The target is the cobalamin biosynthesis protein CbiX from Gammaproteobacteria.

Target sequence: MKQLLIVAHGSRRAASNDEVRVLAEKVAQHLQLPAEQVQVAFLELALPSIETALDECFNNGIHEVSVLPYFLSSGTHVVNDVPREIAAAQEKWPDKVITMLPHIGAADTMVSLISSTYR

Starting nanobody, numbered sequentially along the chain: ELQLVESGGGLVQAGGSLTVSCAASGRISRIIEMGWSRQAPGKERELVAVINSSGRTRYADTVKGRFTISRDNAKNTLYLQMNSLKPEDTAMYYCAAVVRQPRAKTYWGQGTQVTVSG

Predicted complex (target, then binder):
């Protein structure tokens, strides 16, 4: 069984963090997956932390997590911070599979998404 | 139902210390992470300290080195020890707890007021 973990920076504005949680719900519904297979974690400013989210995943029988950095560009968080969190979790869970996906802004479908707003 | 009740707030002089606490009751076995947030008048809520189930802690830069989060599992109580307090630390302090699956959900307490004078 596999889990998708959407990782955002986190915001002091609670509504911003809730938007990410609602997105995760919509993604699970779209994929026709149980809600627990699409989860959210935050680098800072909001809960749960990435470490806690991965620990809970692996403590509850999941063996593989894909981490999606919910960032538009490859700044310091994408290049350094998220990989650091993943590396620490991989050291703690050597028998689990943690895959870092390209950040959302690097997805090929972003071209078509942005182009569609031109209309 | 999980309940969080904060206490220990009050008036304290700048440079002083104060400890606030948060008693958790109800469905506490599903808590996976806890933290403290604060909200000053006219500002948005700020997460200042976090502790996970393994005891690892994280702090906002604005409080790092001055605040210490801890948890007493026997009493189901979360603490925030606040040292070297500044007027900027004046805020309502809220306890937060994240509860496990099916989807992580955050619960908040009612808050306790901390006022730093001087």
């Amino acid at each position: 069984m596999k889990q998708l973990l959407i990782v955002a920076h986190g915001s002091r504005r609670a509504a911003s963090n809730d938007e990410v949680r609602v997105l995760a719900e919509k993604v699970a519904q779209h994929l026709q997956l149980p809600a627990e297979q699409v989860q959210v974690a935050f680098l800072e400013l909001a809960l749960p932390s990435i470490e806690t989210a991965l620990d809970e995943c692996f403590n509850n029988g999941i063996h593989e997590v894909s981490v999606l950095p919910y960032f538009l560009s490859s700044g310091t968080h994408v290049v350094n911070d998220v990989p650091r969190e993943i590396a620490a979790a991989q050291e703690k869970w050597p028998d689990k599979v943690i895959t870092m996906l390209p950040h959302i802004g690097a997805a090929d479908t972003m071209v078509s998404l942005i182009s569609s707003t031109y209309r | 139902e999980l309940q969080l009740v904060e206490s220990g707030g009050g008036l304290v002089q700048a440079g002083g210390s104060l400890t606030v606490s948060c008693a958790a009751s109800g469905r506490i076995s599903r808590i996976i992470e806890m933290g403290w947030s604060r909200q000053a008048p006219g500002k948005e809520r700020e997460l200042v300290a976090v502790i996970n189930s393994s005891g690892r802690t994280r702090y906002a830069d604005t409080v790092k080195g001055r605040f210490t989060i801890s948890r007493d599992n026997a009493k189901n109580t979360l603490y925030l020890q606040m040292n070297s307090l500044k007027p900027e630390d004046t805020a309502m302090y809220y306890c937060a707890a994240v509860v496990r699956q099916p989807r992580a959900k955050t619960y908040w307490g009612q808050g306790t007021q901390v006022t730093v004078s001087g």

Every structure and outcome here is a computed prediction, not a laboratory measurement.

The first variant is Ala104Val in the binder's CDR3, where alanine rests against target Pro48. Predicted binding is worse than that of the starting design, which remains the running best. The model cannot place the variant reliably, so contacts offer no explanation, though a branched side chain may be too bulky here.

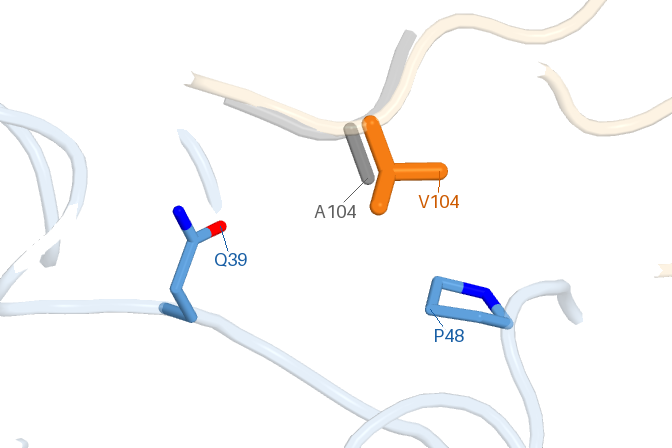
Ala104Val, with the old side chain in gray, the new one in orange, and target Gln39 and Pro48 in blue. Throughout, dashed lines are the polar contacts of just the one model drawn; the text follows the consensus of the predictions, so the two can differ.

Ser53Asn/Val98Ala changes a CDR2 serine with no consistent partner and a CDR3 valine touching target Leu47. The predicted affinity exceeds that of the running best, and both mutations are carried forward. Asn53 hydrogen-bonds to target Glu56, while Ala98 touches target Leu47 and Pro48. Binder Ile32 and Glu33 also reach Pro48, suggesting a closer fit, but neither mutation can be credited alone.

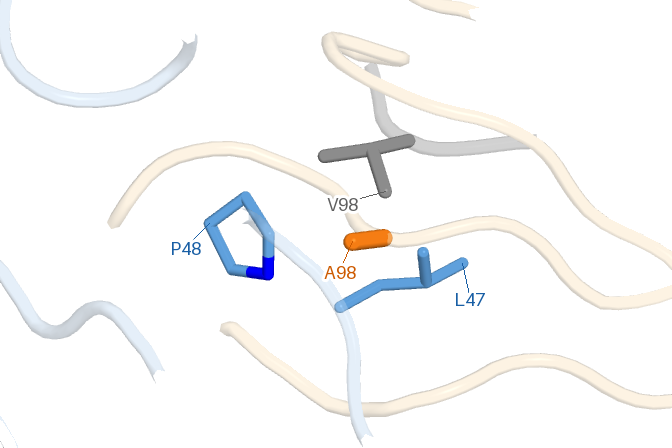
Val98Ala beside target Leu47 and Pro48.

Gln101Leu replaces a CDR3 residue that touches target Glu25 and Gln39 and hydrogen-bonds to the target's Arg21 backbone and, through its own backbone, to Gln39. In this model, the binder appears no better or worse, and the mutation is not kept. Leucine retains only the packing against Gln39, so the lost contacts probably add little on balance.

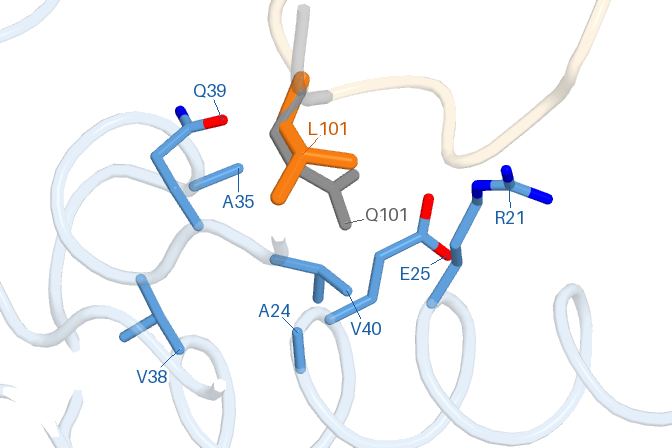
Gln101Leu with target residues including Arg21, Glu25 and Gln39.

Glu33Met alters a CDR1 glutamate that lies against target Leu47, Pro48 and Thr52 and hydrogen-bonds to Thr52 and to both the side chain and backbone of Ser49. The prediction is a large regression from the running best. No reliable bound arrangement emerges, plausibly because methionine cannot reproduce the carboxylate's hydrogen bonds.

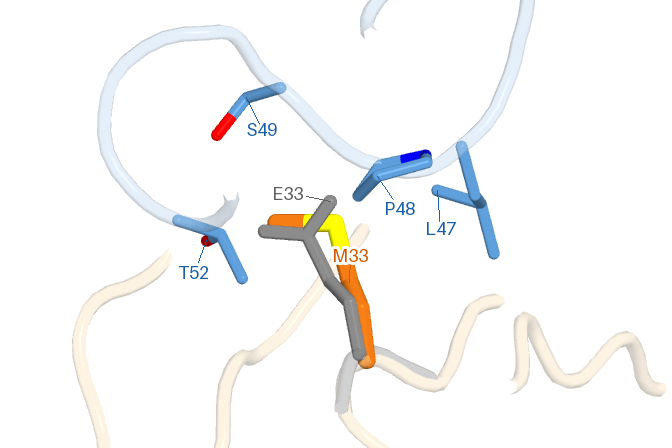
Glu33Met beside target Leu47, Pro48, Ser49 and Thr52.

Glu33Thr/Thr106Tyr changes that same glutamate along with a CDR3 threonine hydrogen-bonded to target Arg21. The computed call is far worse. Again the model finds no dependable placement. Threonine is polar but may be too short to stand in for glutamate, although the bulky tyrosine could also be responsible.

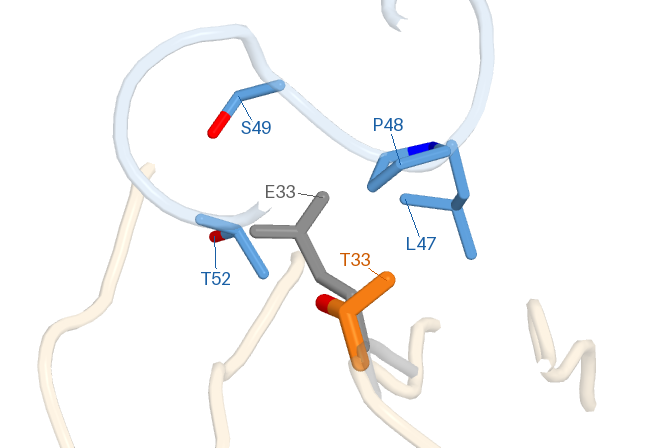
Glu33Thr beside target Leu47, Pro48, Ser49 and Thr52.

Pro102Trp replaces a CDR3 proline touching target Ala35 and Glu36. Predicted binding is on par with that of the running best, so proline stays. Tryptophan keeps the Ala35 contact, and binder Arg100 gains a salt bridge to target Glu56, while binder Asn53 and Gln101 lose hydrogen bonds. Gains and losses may cancel.

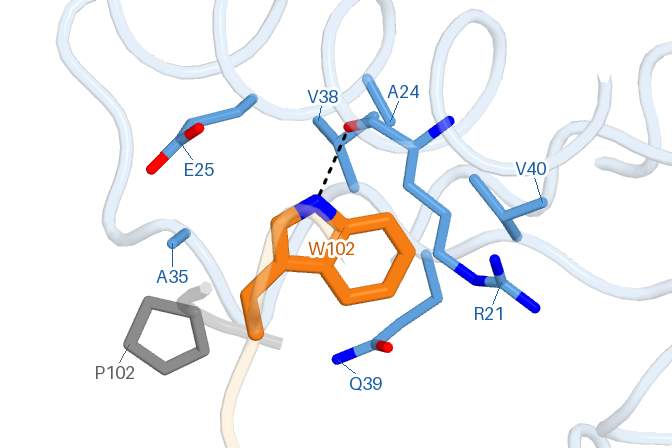
Pro102Trp with target residues including Glu25, Ala35 and Gln39.

Arg58Lys/Arg100Lys changes a CDR2 arginine salt-bridged to target Glu51 and Glu85 and a CDR3 arginine lying against target Gln39. The expected affinity about equals that of the running best, and both arginines stay. Lys58 only grazes its glutamates, whereas Lys100 forms a salt bridge with target Glu56. Preserving positive charge may be what makes the pair tolerable.

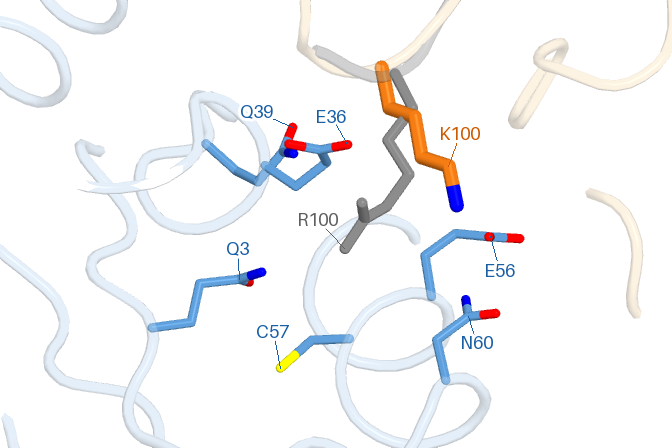
Arg100Lys with target residues including Gln39, Glu56 and Asn60.

Arg103Ile changes a CDR3 residue that now hydrogen-bonds to target Glu25 through its backbone. In this model, the mutation appears to leave the binder better at binding, and it joins the running best. Isoleucine lies against Arg21, Ala24 and Glu25 on a target helix, and the backbones of binder Pro102 and Ala104 gain hydrogen bonds to target Gln39 and Arg21, respectively. Even charged residues have hydrocarbon stems, and covering these probably helps seat the loop.

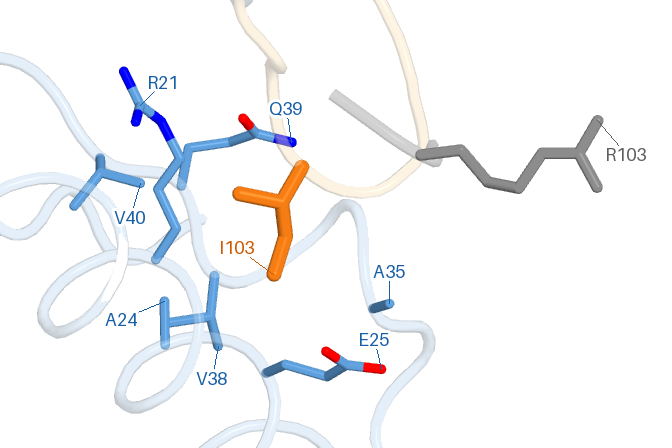
Arg103Ile, with the old binder laid onto the new pose, near target residues including Arg21, Ala24 and Glu25.

Ala104Val returns in this new background, where alanine touches target Pro48 and makes backbone hydrogen bonds to target Arg21 and Gln39. The prediction is a large step back from the running best. Valine keeps the Pro48 contact but neither hydrogen bond. Branching so close to the main chain likely pushes the loop out of position.

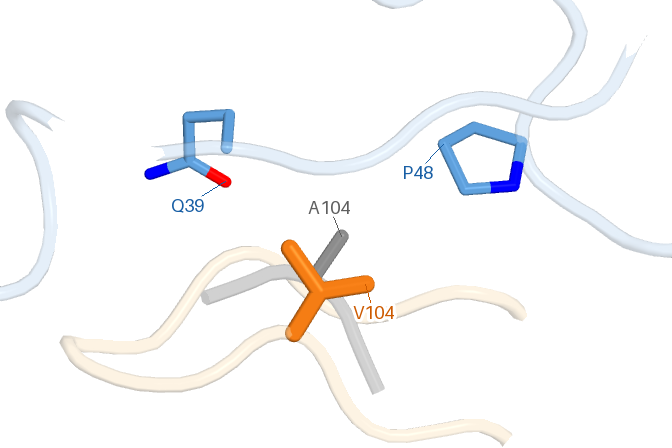
Ala104Val beside target Gln39 and Pro48.

Thr106Val swaps a hydroxyl for a methyl group in the residue hydrogen-bonded to target Arg21. The model's call is worse. Valine touches target Leu47 instead, and binder Pro102 loses its contacts with target Ala35 and Gln39. Because the side chains are so similar in shape, the missing hydroxyl is the likely cause.

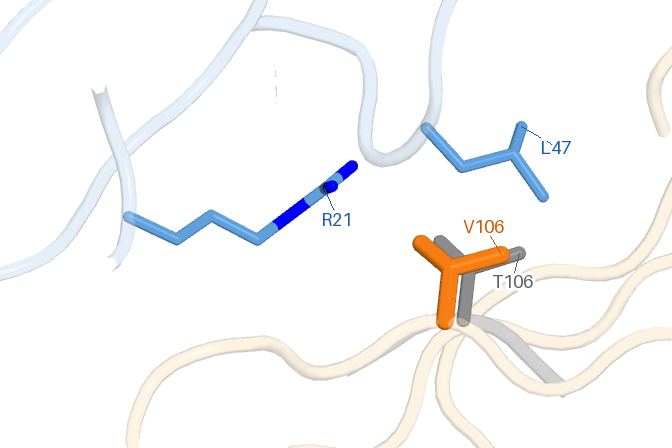
Thr106Val beside target Arg21 and Leu47.

Asn52Arg/Arg100Ser replaces a CDR2 asparagine hydrogen-bonded to target Thr52 and an arginine that here only brushes target Glu56 and Asn60. Predicted binding is far worse than that of the running best. Arg52 hydrogen-bonds to target Ser49 and salt-bridges target Glu51, and Ser100 touches Glu56, yet binder Pro102 loses its contacts. Crowding at 52 or lost charge at 100 may outweigh the new interactions.

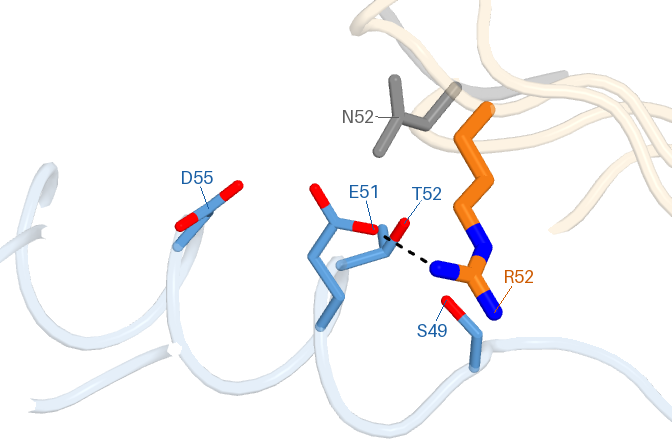
Asn52Arg beside target Ser49, Glu51, Thr52 and Asp55.

Ile32Thr/Arg56Asn changes a CDR1 isoleucine nestled against target Pro48, Thr52 and Glu56, and a CDR2 arginine salt-bridged to target Glu51. The computed affinity trails that of the running best by a wide margin. Thr32 retains only Glu56, Asn56 hydrogen-bonds to Glu51, and CDR3 loses backbone hydrogen bonds. Reduced hydrophobic packing at 32 is a plausible cause, but the pair does not isolate it.

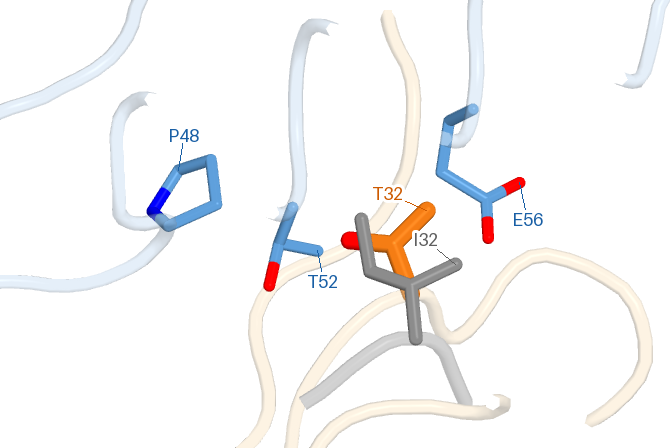
Ile32Thr beside target Pro48, Thr52 and Glu56.

Gln101Gly removes a side chain from a residue now in only marginal contact with target Gln39. In this model, the binder appears worse at binding. Glycine is similarly marginal, and binder Pro102 loses its contact with target Ala35. Since leucine was tolerated earlier, the cost may come from glycine making the loop too flexible.

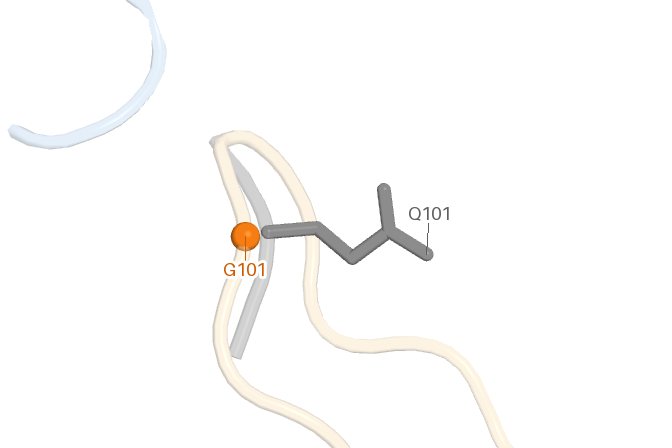
Gln101Gly, with no target residue near enough to be drawn.

Pro102Lys replaces the proline, which now touches target Ala35 and hydrogen-bonds through its backbone to target Gln39. The prediction is a large regression from the running best. Lysine finds no lasting partner. Tryptophan was tolerated in an earlier background, so the position may need a ring to pack with, or proline's rigidity may matter more since Arg103Ile.

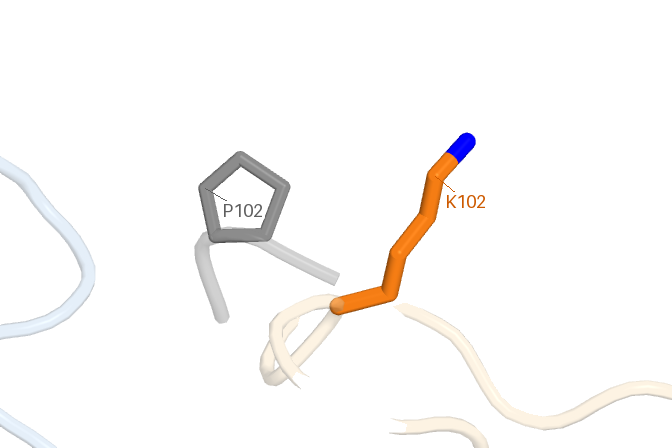
Pro102Lys, with the old binder laid onto the new pose and no target residue near enough to be drawn.

Arg56Ser shortens the CDR2 residue that lies against target Glu51 and forms a salt bridge with it. The computed call is better, and this variant becomes the running best. Serine hydrogen-bonds to the same glutamate, with no contact changes elsewhere. The contacts alone do not explain the gain, though a short side chain may cost less to immobilize.

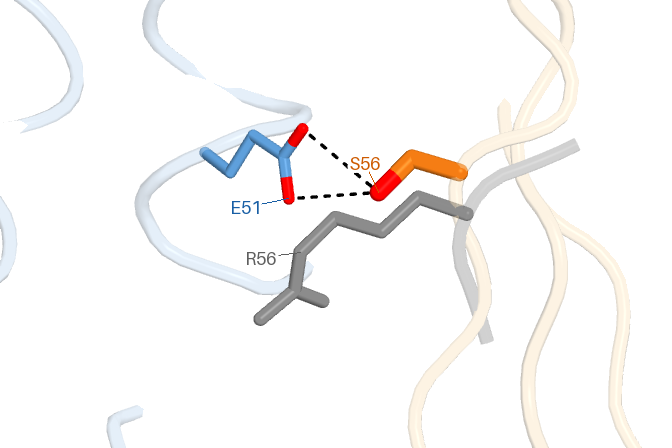
Arg56Ser beside target Glu51.

Arg100Asn changes an arginine that, in the running best, rests against target Glu56 in a salt bridge. Predicted binding is far worse than that of the running best. Asparagine only skims target Glu56 and Asn60. Together with the earlier lysine and serine variants, this suggests a need for both reach and positive charge.

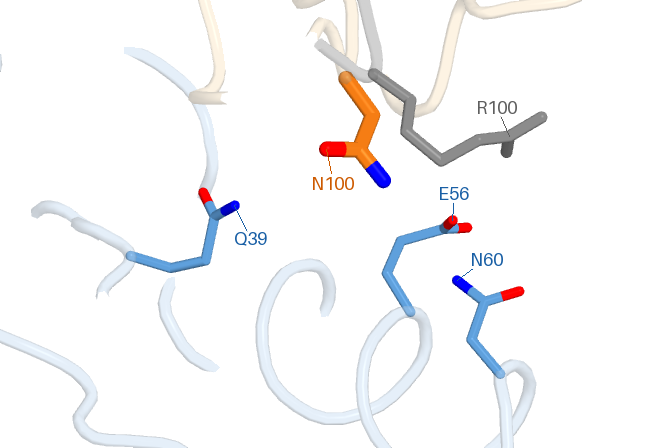
Arg100Asn beside target Gln39, Glu56 and Asn60.

Ile103Glu puts an acid where isoleucine covers target Arg21, Ala24 and Glu25. The modelled affinity trails that of the running best. Glutamate scarcely reaches Glu25, and the neighbouring CDR3 backbone hydrogen bonds disappear, although CDR2 gains bonds to target Asp55 and Glu56. Lost hydrophobic packing and repulsion from Glu25 probably both contribute.

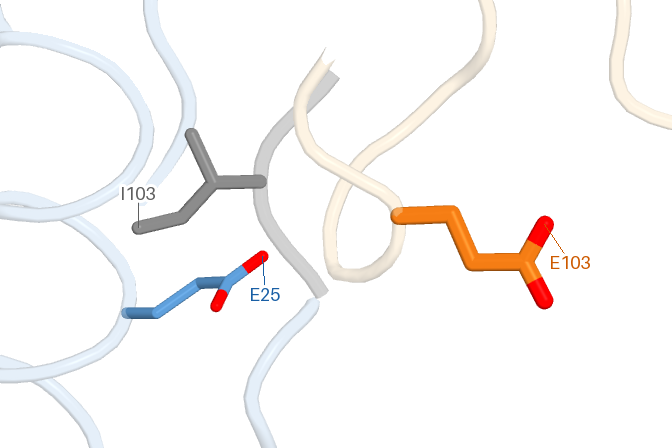
Ile103Glu, with the old binder laid onto the new pose, beside target Glu25.

Ile32Asn places a polar amide where isoleucine now touches target Thr52 and Glu56. In this model, the binder appears far worse at binding. Asparagine touches both residues and target Pro48, but binder Ile103 loses target Arg21 and Ala24. As the threonine variant hinted, a nonpolar side chain here may help position the whole interface.

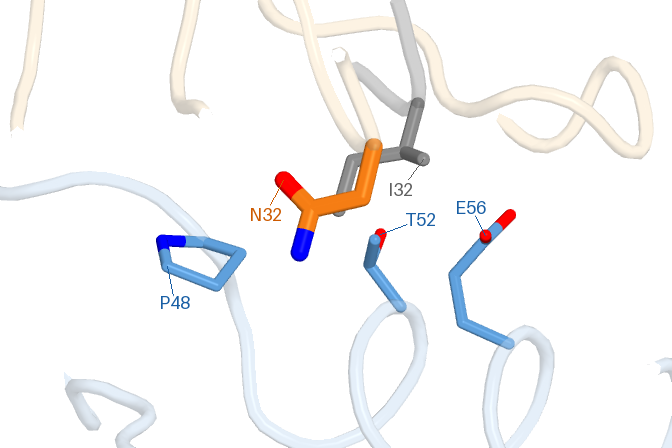
Ile32Asn beside target Pro48, Thr52 and Glu56.

Arg58Phe/Ala104Thr changes the arginine bridging target Glu51 and Glu85, and the alanine that touches target Pro48 and bonds through its backbone to target Arg21. The prediction is a large setback from the running best. Phenylalanine makes no persistent contact. Thr104 keeps Pro48 but bonds to target Gln39 instead, and binder Ile103 slips from target Arg21 and Ala24 to Ala35. Either the lost salt bridges or branching at 104 could be responsible.

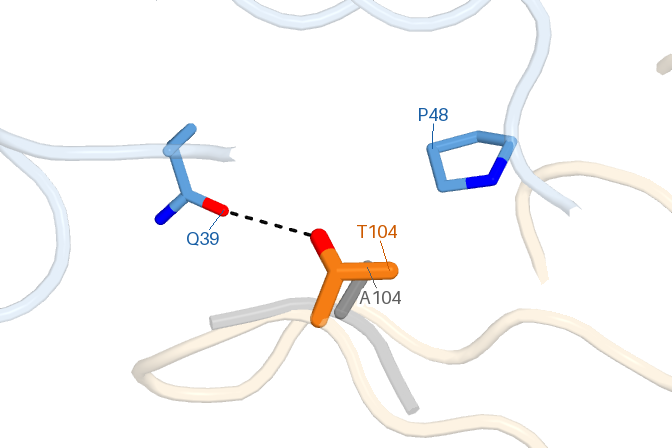
Ala104Thr beside target Gln39 and Pro48.

The overall best design is Ser53Asn/Arg56Ser/Val98Ala/Arg103Ile. It is predicted to bind far better than the starting nanobody, and its interface is modelled with confidence.

Final sequence: ELQLVESGGGLVQAGGSLTVSCAASGRISRIIEMGWSRQAPGKERELVAVINNSGSTRYADTVKGRFTISRDNAKNTLYLQMNSLKPEDTAMYYCAAAVRQPIAKTYWGQGTQVTVSG

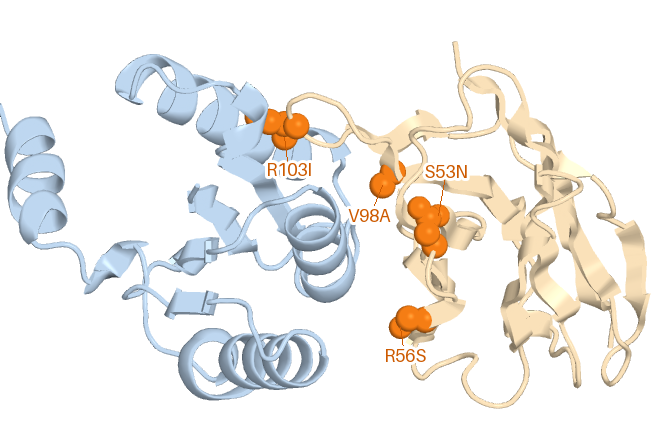
The final complex, with the target in pale blue, the binder in pale orange and side chains that differ from the start as orange spheres.

The predictions favor a binder that fits closely around the target's Leu45 to Ser49 loop and the helix after it. Binder Glu33 supplies hydrogen bonds to target Ser49 and Thr52, supported by Asn52 and a hydrophobic Ile32. Binder Val50 and Ala98 meet target Leu47, although the gain with Ala98 cannot be separated from Asn53. In the framework, the untested Glu44 touches target Arg12, and the binder's own Leu47 touches target Leu45 and Ala46.

Opposite the target's glutamates, the predictions favor long, positive side chains at binder position 100, facing Glu56, and probably at 58, facing Glu51 and Glu85. At binder position 56, a small hydrogen-bonding serine does better than arginine. In CDR3, they favor hydrophobic Ile103 against the target's Arg21 to Glu25 stretch, flanked by Pro102 and a small Ala104 whose backbones bond to the target, with a hydroxyl at 106 for target Arg21. They argue against polar residues at 32, losing the carboxylate at 33, short neutral residues at 100, glycine at 101, lysine at 102, an acid at 103 and branched side chains at 104.